The target is a DUF4177 domain-containing protein from Bacillota, possibly a single domain of it. Its modelled binding site is a helical face rich in glutamate and lysine, with adjoining strands and loops.

Target sequence: MFTYEFVDVELKGGLKAGKTDGFEHCKEVIVEKAKEGWELVQVVPVGNEKTGVYSIQKYTVIFKVEK

Starting antibody Fv: VH: QVQLQQSGPRLVRPSQTLSLTCAISGDSLNANRVSWSWIRQSPSRGLEWLGRTLLRKNQYNDYAVSVKSRITVNPDTSRNQFTLQLNSVTPEDTALYYCARELSIGLTKFIDYWGQGTLVTVSS VL: QSALTQPASVSGSPGQSITISCTGTSSNVGYLNYLSWYQQHPDKAPKVLLYDVSKRPSGVSSRFSGSKSGNTASLTISGLQAEDQADYHCSSRATLSELVFGGGTKLTVL

Modelled complex:
Amino acid sequence: MFTYEFVDVELKGGLKAGKTDGFEHCKEVIVEKAKEGWELVQVVPVGNEKTGVYSIQKYTVIFKVEK
Amino acid sequence: QVQLQQSGPRLVRPSQTLSLTCAISGDSLNANRVSWSWIRQSPSRGLEWLGRTLLRKNQYNDYAVSVKSRITVNPDTSRNQFTLQLNSVTPEDTALYYCARELSIGLTKFIDYWGQGTLVTVSS
Amino acid sequence: QSALTQPASVSGSPGQSITISCTGTSSNVGYLNYLSWYQQHPDKAPKVLLYDVSKRPSGVSSRFSGSKSGNTASLTISGLQAEDQADYHCSSRATLSELVFGGGTKLTVL
């Protein structure tokens, strides 16, 4: 029996020193959750749906987890 | 309902190995979304996370850099317990030692259950 | 560095609101929600108050709230009560695998 887990990685760009971006953090999360036995399904960029200018607001990382 | 019961000696001589045991009731070592850790507290250092064991199909251990060369955390599934071994202790290792359950929710791990604490003194 | 900085002490009167700060780095507090708060009464083990910056586990009073701005997280205690006198610790992840705690804040209720 499986459940699905949704992990949001917020995208906070701009004035930071550029140490990591949101997608690089998604990769780190994927590796760490693999230790717990979570199976990666998909990484979904989630955009701003209400404006005329599309921009990515976050990434949602979708996992399949037994039990 | 989850309870963590600690045991082990409270006085250890310098250069010896500090060994503590944490017995788990109300949960299993290999339970989903949890891992099992040791944390210590002293007046000079505050709370220090020492390391964890994560037991699923595989065993993964993570240790704090400060103790990585001296620490071992071992799960014992047959007794539903996990142990701390800290080698080559000095008086700087005198502290109140806690075992703990780490709960993983989303991106966050936090400690939702703590053992009762064992004050370990390292002295000749 | 990944060290979490807290004031050594804060004080307040019953009924007031007080705030305890926890300052980290852009790679933890300032970027992601890797932050928890613990309350510790004398001679007791710590108890979790908040995780994921602002989320309360079941059984924790709504008087405890959390927020963050930039690299600083805040624990706010409203309607201060005598039993709130305790030590308060923030915690985050120094890496995805290693946890770190702040130095702790002693709250005195006057």
């Amino acid at each position: 029996m499986f459940t699905y887990e949704f992990v949001d990685v917020e995208l906070k760009g701009g004035l930071k020193a550029g140490k990591t971006d949101g997608f690089e953090h998604c990769k780190e999360v994927i590796v760490e959750k693999a230790k717990e036995g979570w199976e990666l399904v998909q990484v979904v960029p989630v955009g701003n749906e209400k404006t005329g200018v599309y921009s990515i607001q976050k990434y949602t990382v979708i996992f399949k987890v037994e039990k | 309902q989850v309870q963590l019961q600690q045991s082990g000696p409270r006085l250890v001589r310098p250069s010896q190995t500090l060994s503590l045991t944490c017995a788990i009731s109300g949960d299993s070592l290999n339970a989903n979304r949890v891992s099992w850790s040791w944390i210590r507290q002293s007046p000079s250092r505050g709370l220090e996370w020492l390391g964890r064991t994560l037991l699923r199909k595989n065993q993964y251990n993570d240790y704090a850099v400060s103790v990585k060369s001296r620490i071992t955390v071992n799960p014992d599934t047959s007794r539903n317990q996990f142990t701390l071994q800290l080698n080559s202790v000095t008086p700087e290792d005198t502290a109140l030692y806690y075992c703990a359950r780490e709960l993983s929710i989303g991106l966050t791990k936090f400690i939702d259950y703590w053992g009762q604490g064992t004050l370990v003194t390292v002295s000749s | 560095q990944s060290a979490l900085t807290q004031p050594a002490s804060v004080s307040g009167s019953p009924g007031q609101s007080i705030t305890i700060s926890c300052t980290g780095t852009s790679s933890n507090v300032g970027y992601l929600n890797y932050l928890s708060w613990y309350q510790q009464h004398p001679d007791k083990a710590p108890k979790v108050l908040l995780y994921d910056v602002s989320k309360r586990p079941s059984g924790v009073s709504s008087r405890f709230s959390g927020s963050k701005s930039g690299n600083t997280a805040s624990l706010t205690i409203s309607g201060l009560q005598a039993e709130d006198q305790a030590d308060y610790h923030c915690s985050s992840r120094a890496t995805l695998s290693e946890l770190v705690f702040g130095g702790g804040t002693k709250l005195t209720v006057l």

Binder residues are marked HC (heavy chain) or LC (light chain) and numbered sequentially along each chain; unmarked residues belong to the target. Structures and outcomes are computed, not measured: a prediction model's interface score decides each effect.

Initially, CDR-H2 rests on Lys35 and Glu36, CDR-H3 reaches Val7, Val29, Lys33 and Glu36, and CDR-H1 pairs with Glu5. The light chain covers His25, Glu28 and Glu32. Each mutant is built on and compared with the baseline, the best design so far.

## Mutant 1

LC p.Gly30Tyr, in CDR-L1, is superior by the score and becomes the baseline. Glycine has no stable contact, whereas tyrosine lies against Glu10, Leu15 and His25 and hydrogen-bonds to His25 and the Glu10 backbone. This added reach plausibly explains the gain, although the pose also shifts and HC Asp62 loses its salt bridge to Lys35.

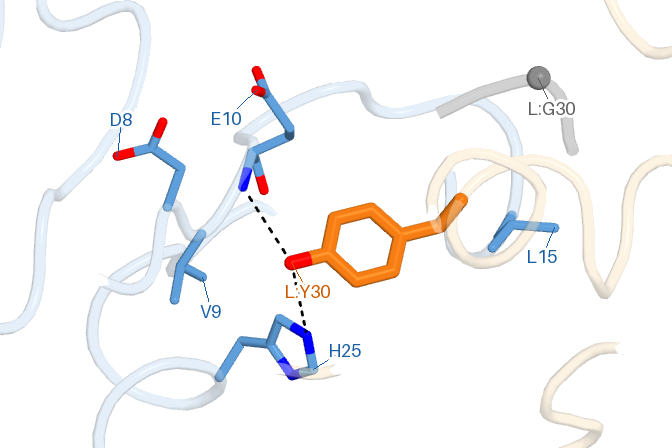
LC p.Gly30Tyr near Glu10, Leu15 and His25, with the old binder superposed on the new pose (old side chain gray, new orange, target residues blue). Throughout, dashed lines are the polar contacts of just the one model drawn; some don't hold up in repeat predictions, and the text doesn't count them.

## Mutant 2

HC p.Glu102Thr, in CDR-H3, is strongly disfavored by the calculation and is discarded. The glutamate has no consistent target contact, yet the mutant cannot be placed reliably. Direct contacts do not explain this; the residue may support the loop's shape.

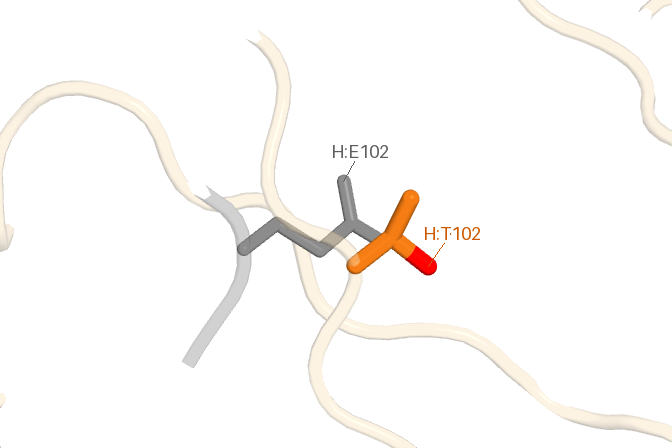
HC p.Glu102Thr, with no target residue near enough to draw.

## Mutant 3

HC p.Tyr60Phe (CDR-H2) with LC p.Val29Thr (CDR-L1) is predicted to be harmless, but the baseline stands. Either ring lies against Lys35, suggesting that the hydroxyl is dispensable. LC position 29 stays off the target, while LC Tyr30 loses its bond to the Glu10 backbone.

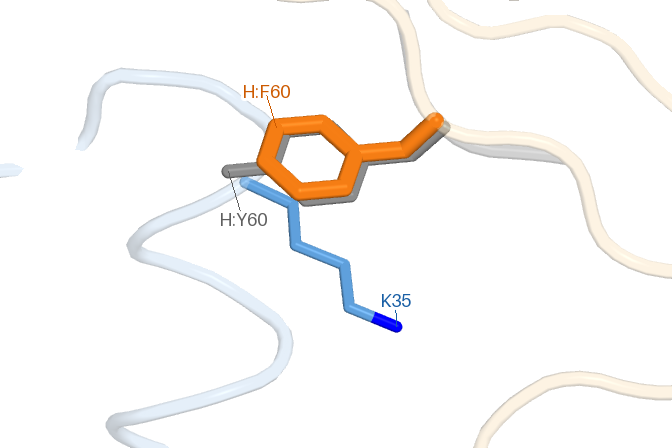
HC p.Tyr60Phe beside Lys35.

## Mutant 4

With HC p.Asn32Glu (CDR-H1) and LC p.Asn28Leu (CDR-L1), the modelled interface deteriorates sharply, and neither is kept. HC Asn32 hydrogen-bonds to the backbones of Glu66 and Lys67, LC Asn28 has no persistent contact, and the mutant yields no dependable pose. Repulsion from Glu66 or a disturbed CDR-L1 could be responsible.

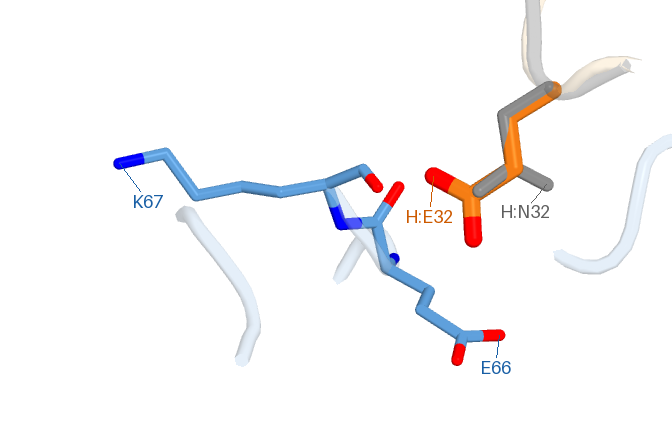
HC p.Asn32Glu near Glu66 and Lys67, with the mutant superposed on the earlier pose.

## Mutant 5

HC p.Ser35Ile (CDR-H1) and HC p.Leu54Ile (CDR-H2) are jointly predicted to be helpful and enter the baseline. HC Ile35 grazes Glu32 and Glu36, where serine has no lasting contact, and HC Ile54 preserves leucine's packing against Lys35 and Glu36. Salt bridges form from HC Arg52 to Glu32 and from HC Asp62 to Lys35, while CDR-H1 loses hydrogen bonds to Thr3 and Lys67. The β-branched side chains may settle their charged neighbors against the helix, but neither can be credited alone.

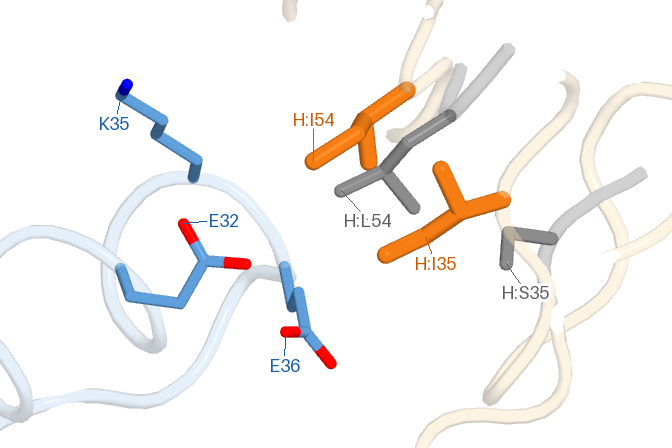
HC p.Leu54Ile and HC p.Ser35Ile with Glu32, Lys35 and Glu36.

## Mutant 6

HC p.Thr108Ser (CDR-H3) with the reversion LC p.Tyr30Gly leaves the score about level, so the baseline is retained. HC position 108 engages the target in neither form. Removing the tyrosine eliminates its contacts with Glu10, Lys12 and His25, but LC Tyr31 and LC Leu32 now engage His25, which may compensate.

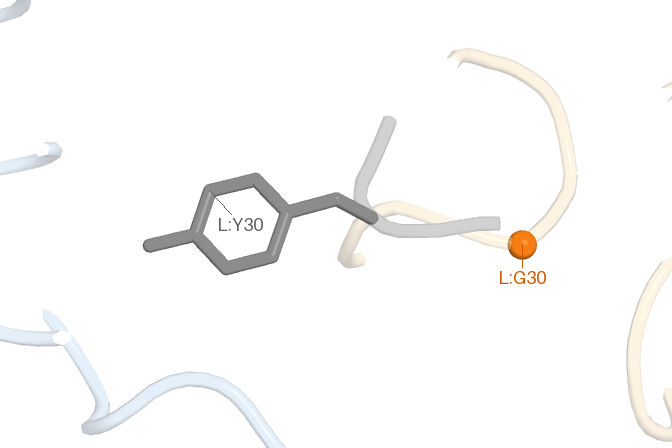
LC p.Tyr30Gly, with the old binder superposed on the new pose and no target residue within drawing range.

## Mutant 7

LC p.Ser97Tyr, in CDR-L3, is neutral in the calculation and is not adopted. Both side chains only brush Glu32, so the ring apparently finds little to pack against. Hydrogen bonds from LC Tyr31 and the LC Leu96 backbone to Glu28 disappear without evident cost.

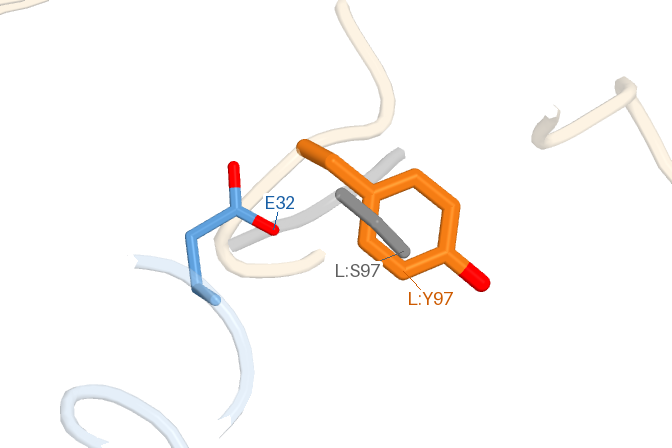
LC p.Ser97Tyr beside Glu32.

## Mutant 8

HC p.Ile54His with HC p.Gly106Leu (CDR-H3) is far inferior by the score and is dropped. Histidine still packs against Glu36 but trades packing against Lys35 for a hydrogen bond to its backbone. Leucine keeps glycine's backbone bond to Lys33 and adds contact with Glu5 and Trp38. However, HC Arg56 loses both its packing and its hydrogen bond with Glu36, suggesting that one or both new side chains unsettle CDR-H2.

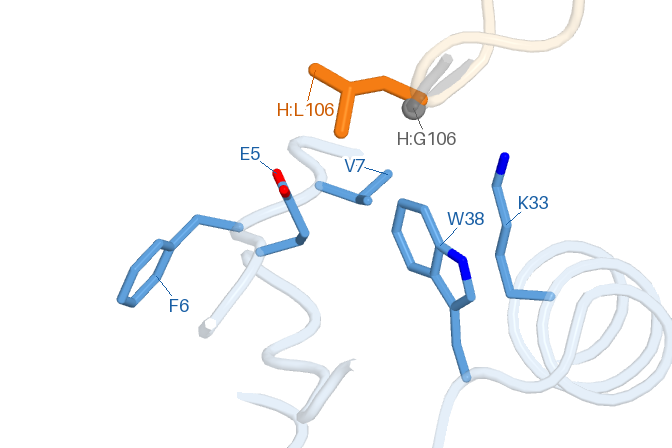
HC p.Gly106Leu among Glu5, Val7, Lys33 and Trp38.

## Mutant 9

LC p.Thr95Leu, in CDR-L3, makes no appreciable difference to the score and is set aside. Either residue merely skims Glu28, consistent with a peripheral position. Glu32 exchanges its salt bridge with HC Arg52 for one with LC Arg93.

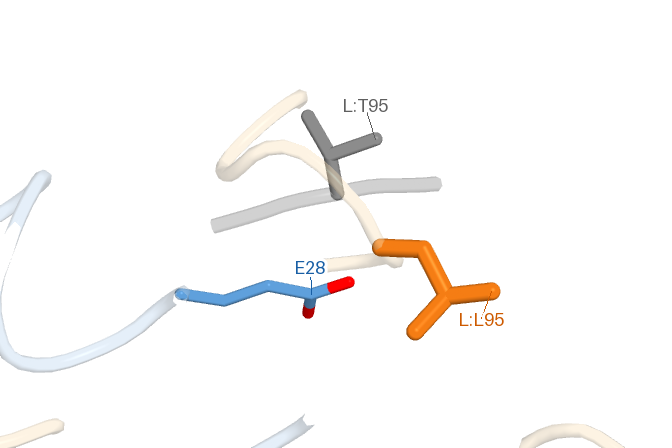
LC p.Thr95Leu beside Glu28.

## Mutant 10

With HC p.Leu103Val (CDR-H3) and LC p.Tyr30Arg, the modelled interface improves, and both are carried forward. HC position 103 has no stable contact before or after. LC Arg30 gives up tyrosine's contacts with Glu10 and Lys12, keeps the packing against His25 and adds a hydrogen bond to it. Elsewhere, HC Lys109 loses salt bridges to Glu32 and Glu36. A long, positive hydrogen-bond donor may suit the acidic surroundings of His25, although valine could contribute indirectly.

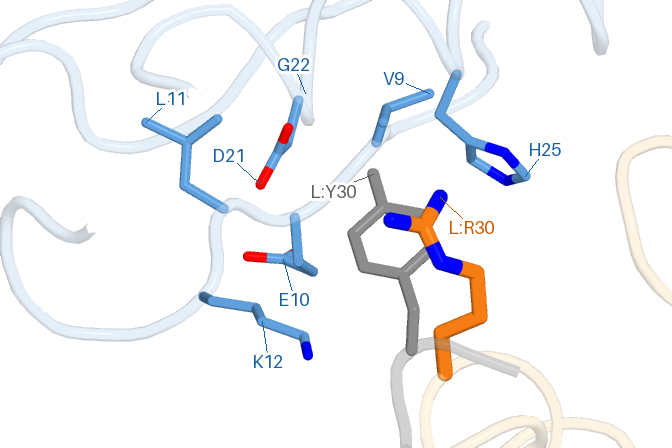
LC p.Tyr30Arg with Glu10, Lys12, Asp21 and His25.

## Mutant 11

HC p.Ile54Arg with HC p.Gly106Ser is predicted to be very harmful, and the baseline stays. Arginine retains isoleucine's packing and adds salt bridges to Glu32 and Glu36, but brings positive charge close to Lys35. Serine preserves the backbone bond to Lys33. HC Ile35 comes away from Glu36, and HC Arg56 again loses its bond to that residue's backbone. As in mutant 8, a disturbed fit may outweigh the new contacts, and either position could be the cause.

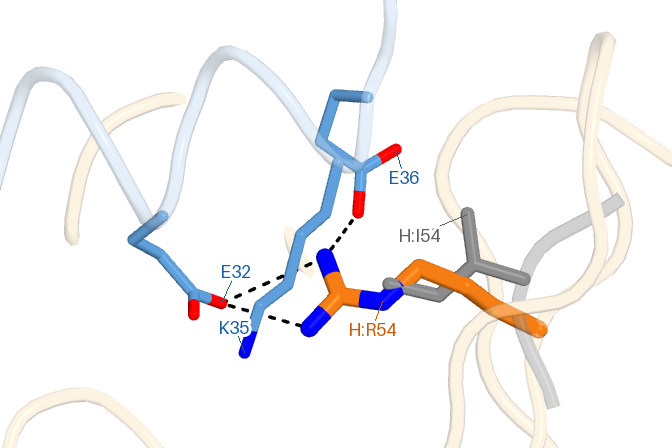
HC p.Ile54Arg with Glu32, Lys35 and Glu36.

## Mutant 12

HC p.Asn32Ser scores much like the baseline and is not retained. Asparagine now lies only marginally against Glu66 and Lys67, and serine against Glu66 alone. This edge position appears to tolerate a small, neutral replacement.

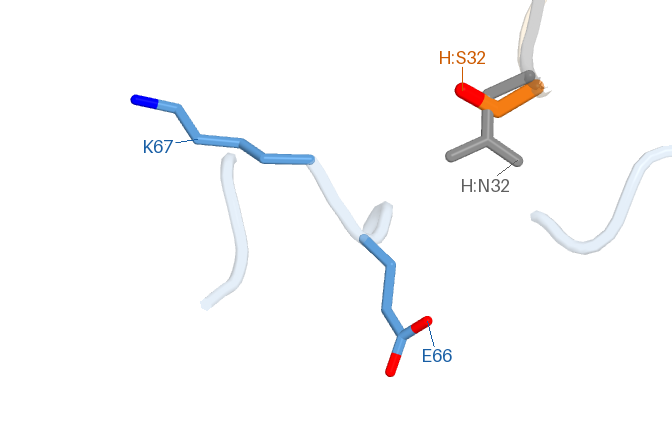
HC p.Asn32Ser near Glu66 and Lys67.

## Mutant 13

HC p.Arg33Tyr (CDR-H1) with LC p.Arg93His (CDR-L3) is predicted to be harmless, without displacing the baseline. Tyrosine replaces the salt bridge to Glu5 with a hydrogen bond and leans on Trp38, perhaps an even exchange. Histidine loses only a glancing contact with Glu32.

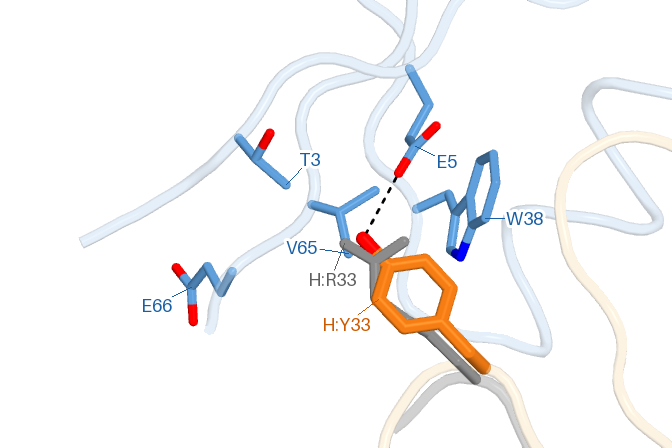
HC p.Arg33Tyr with Thr3, Glu5 and Trp38.

## Mutant 14

HC p.Tyr60Arg with LC p.Arg30Gln is heavily disfavored by the calculation and is rejected. HC Arg60 still lies against Lys35, but puts a cation where an aromatic ring met the lysine. LC Gln30 loses the packing and hydrogen bond with His25 and just reaches Lys12. Either change could account for the decline.

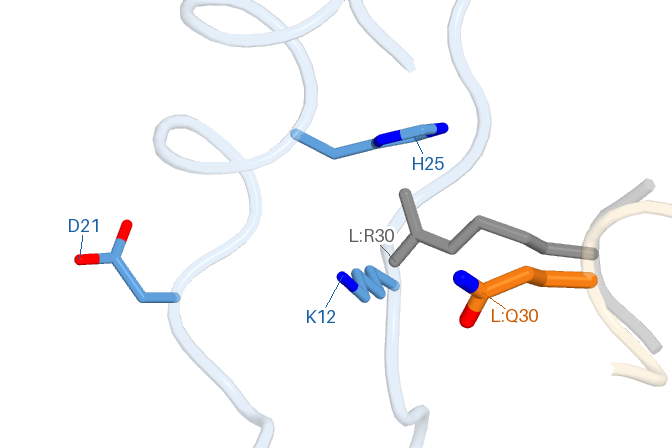
LC p.Arg30Gln with Lys12, Asp21 and His25.

## Mutant 15

HC p.Asn32Gln with HC p.Ser104Arg (CDR-H3) is markedly inferior by the score, and neither is kept. Glutamine shifts a faint contact from Glu66 and Lys67 to Glu36. HC Ser104 hydrogen-bonds to Lys33 and Glu36, whereas arginine forms salt bridges with Glu32 and Glu36 but sits near the like-charged Lys33. LC Arg30 also loses its hydrogen bond to His25. Crowding or repulsion is plausible, though the two substitutions are not separated.

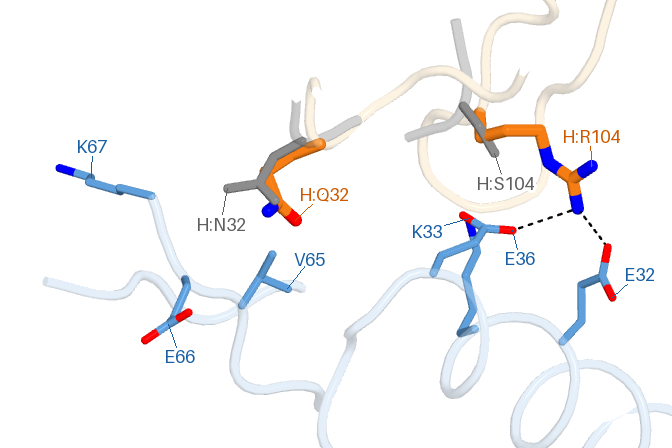
HC p.Ser104Arg and HC p.Asn32Gln with Glu32, Lys33, Glu36, Glu66 and Lys67.

## Resulting design

The best design is mutant 10, which is far superior to the start by the score and has a confidently predicted interface. It carries HC p.Ser35Ile, HC p.Leu54Ile, HC p.Leu103Val and LC p.Gly30Arg.

Final sequences: VH: QVQLQQSGPRLVRPSQTLSLTCAISGDSLNANRVIWSWIRQSPSRGLEWLGRTILRKNQYNDYAVSVKSRITVNPDTSRNQFTLQLNSVTPEDTALYYCAREVSIGLTKFIDYWGQGTLVTVSS VL: QSALTQPASVSGSPGQSITISCTGTSSNVRYLNYLSWYQQHPDKAPKVLLYDVSKRPSGVSSRFSGSKSGNTASLTISGLQAEDQADYHCSSRATLSELVFGGGTKLTVL

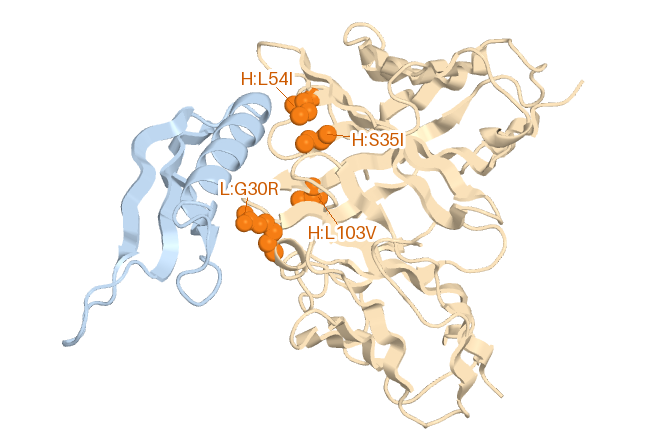
The whole final complex, with the target pale blue, the binder pale orange and side chains that differ from the start as orange spheres.

The predictions favor nonpolar packing along the charged helix, supported by well-placed polar bonds. Around Lys35 and Glu36, they favor branched aliphatic residues at HC 35 and HC 54, an aromatic ring at HC 60, and HC Arg56 bonded to the Glu36 backbone. HC Arg52 and HC Asp62 pair with Glu32 and Lys35, respectively. Near Lys33, the preferred designs keep the small HC Ser104 and HC Gly106, while HC Ile105, HC Leu107 and LC Leu96 together cover Trp38, Val7 and Val29.

His25 appears to want packing and a hydrogen bond from CDR-L1, supplied in the best design by LC Arg30. HC 33 accepts arginine or tyrosine opposite Glu5, and the larger residues tried at LC 95 and LC 97 bring no predicted gain.

The calculation argues against threonine in place of HC Glu102, despite that residue's lack of stable target contact. With less certainty, because the substitutions are paired, it also disfavors enlarging HC Gly106, lengthening HC Asn32, histidine at HC 54, leucine at LC 28, glutamine at LC 30, and arginine at HC 54, HC 60 or HC 104. On this helix, a cation that reaches a glutamate tends to meet a lysine as well.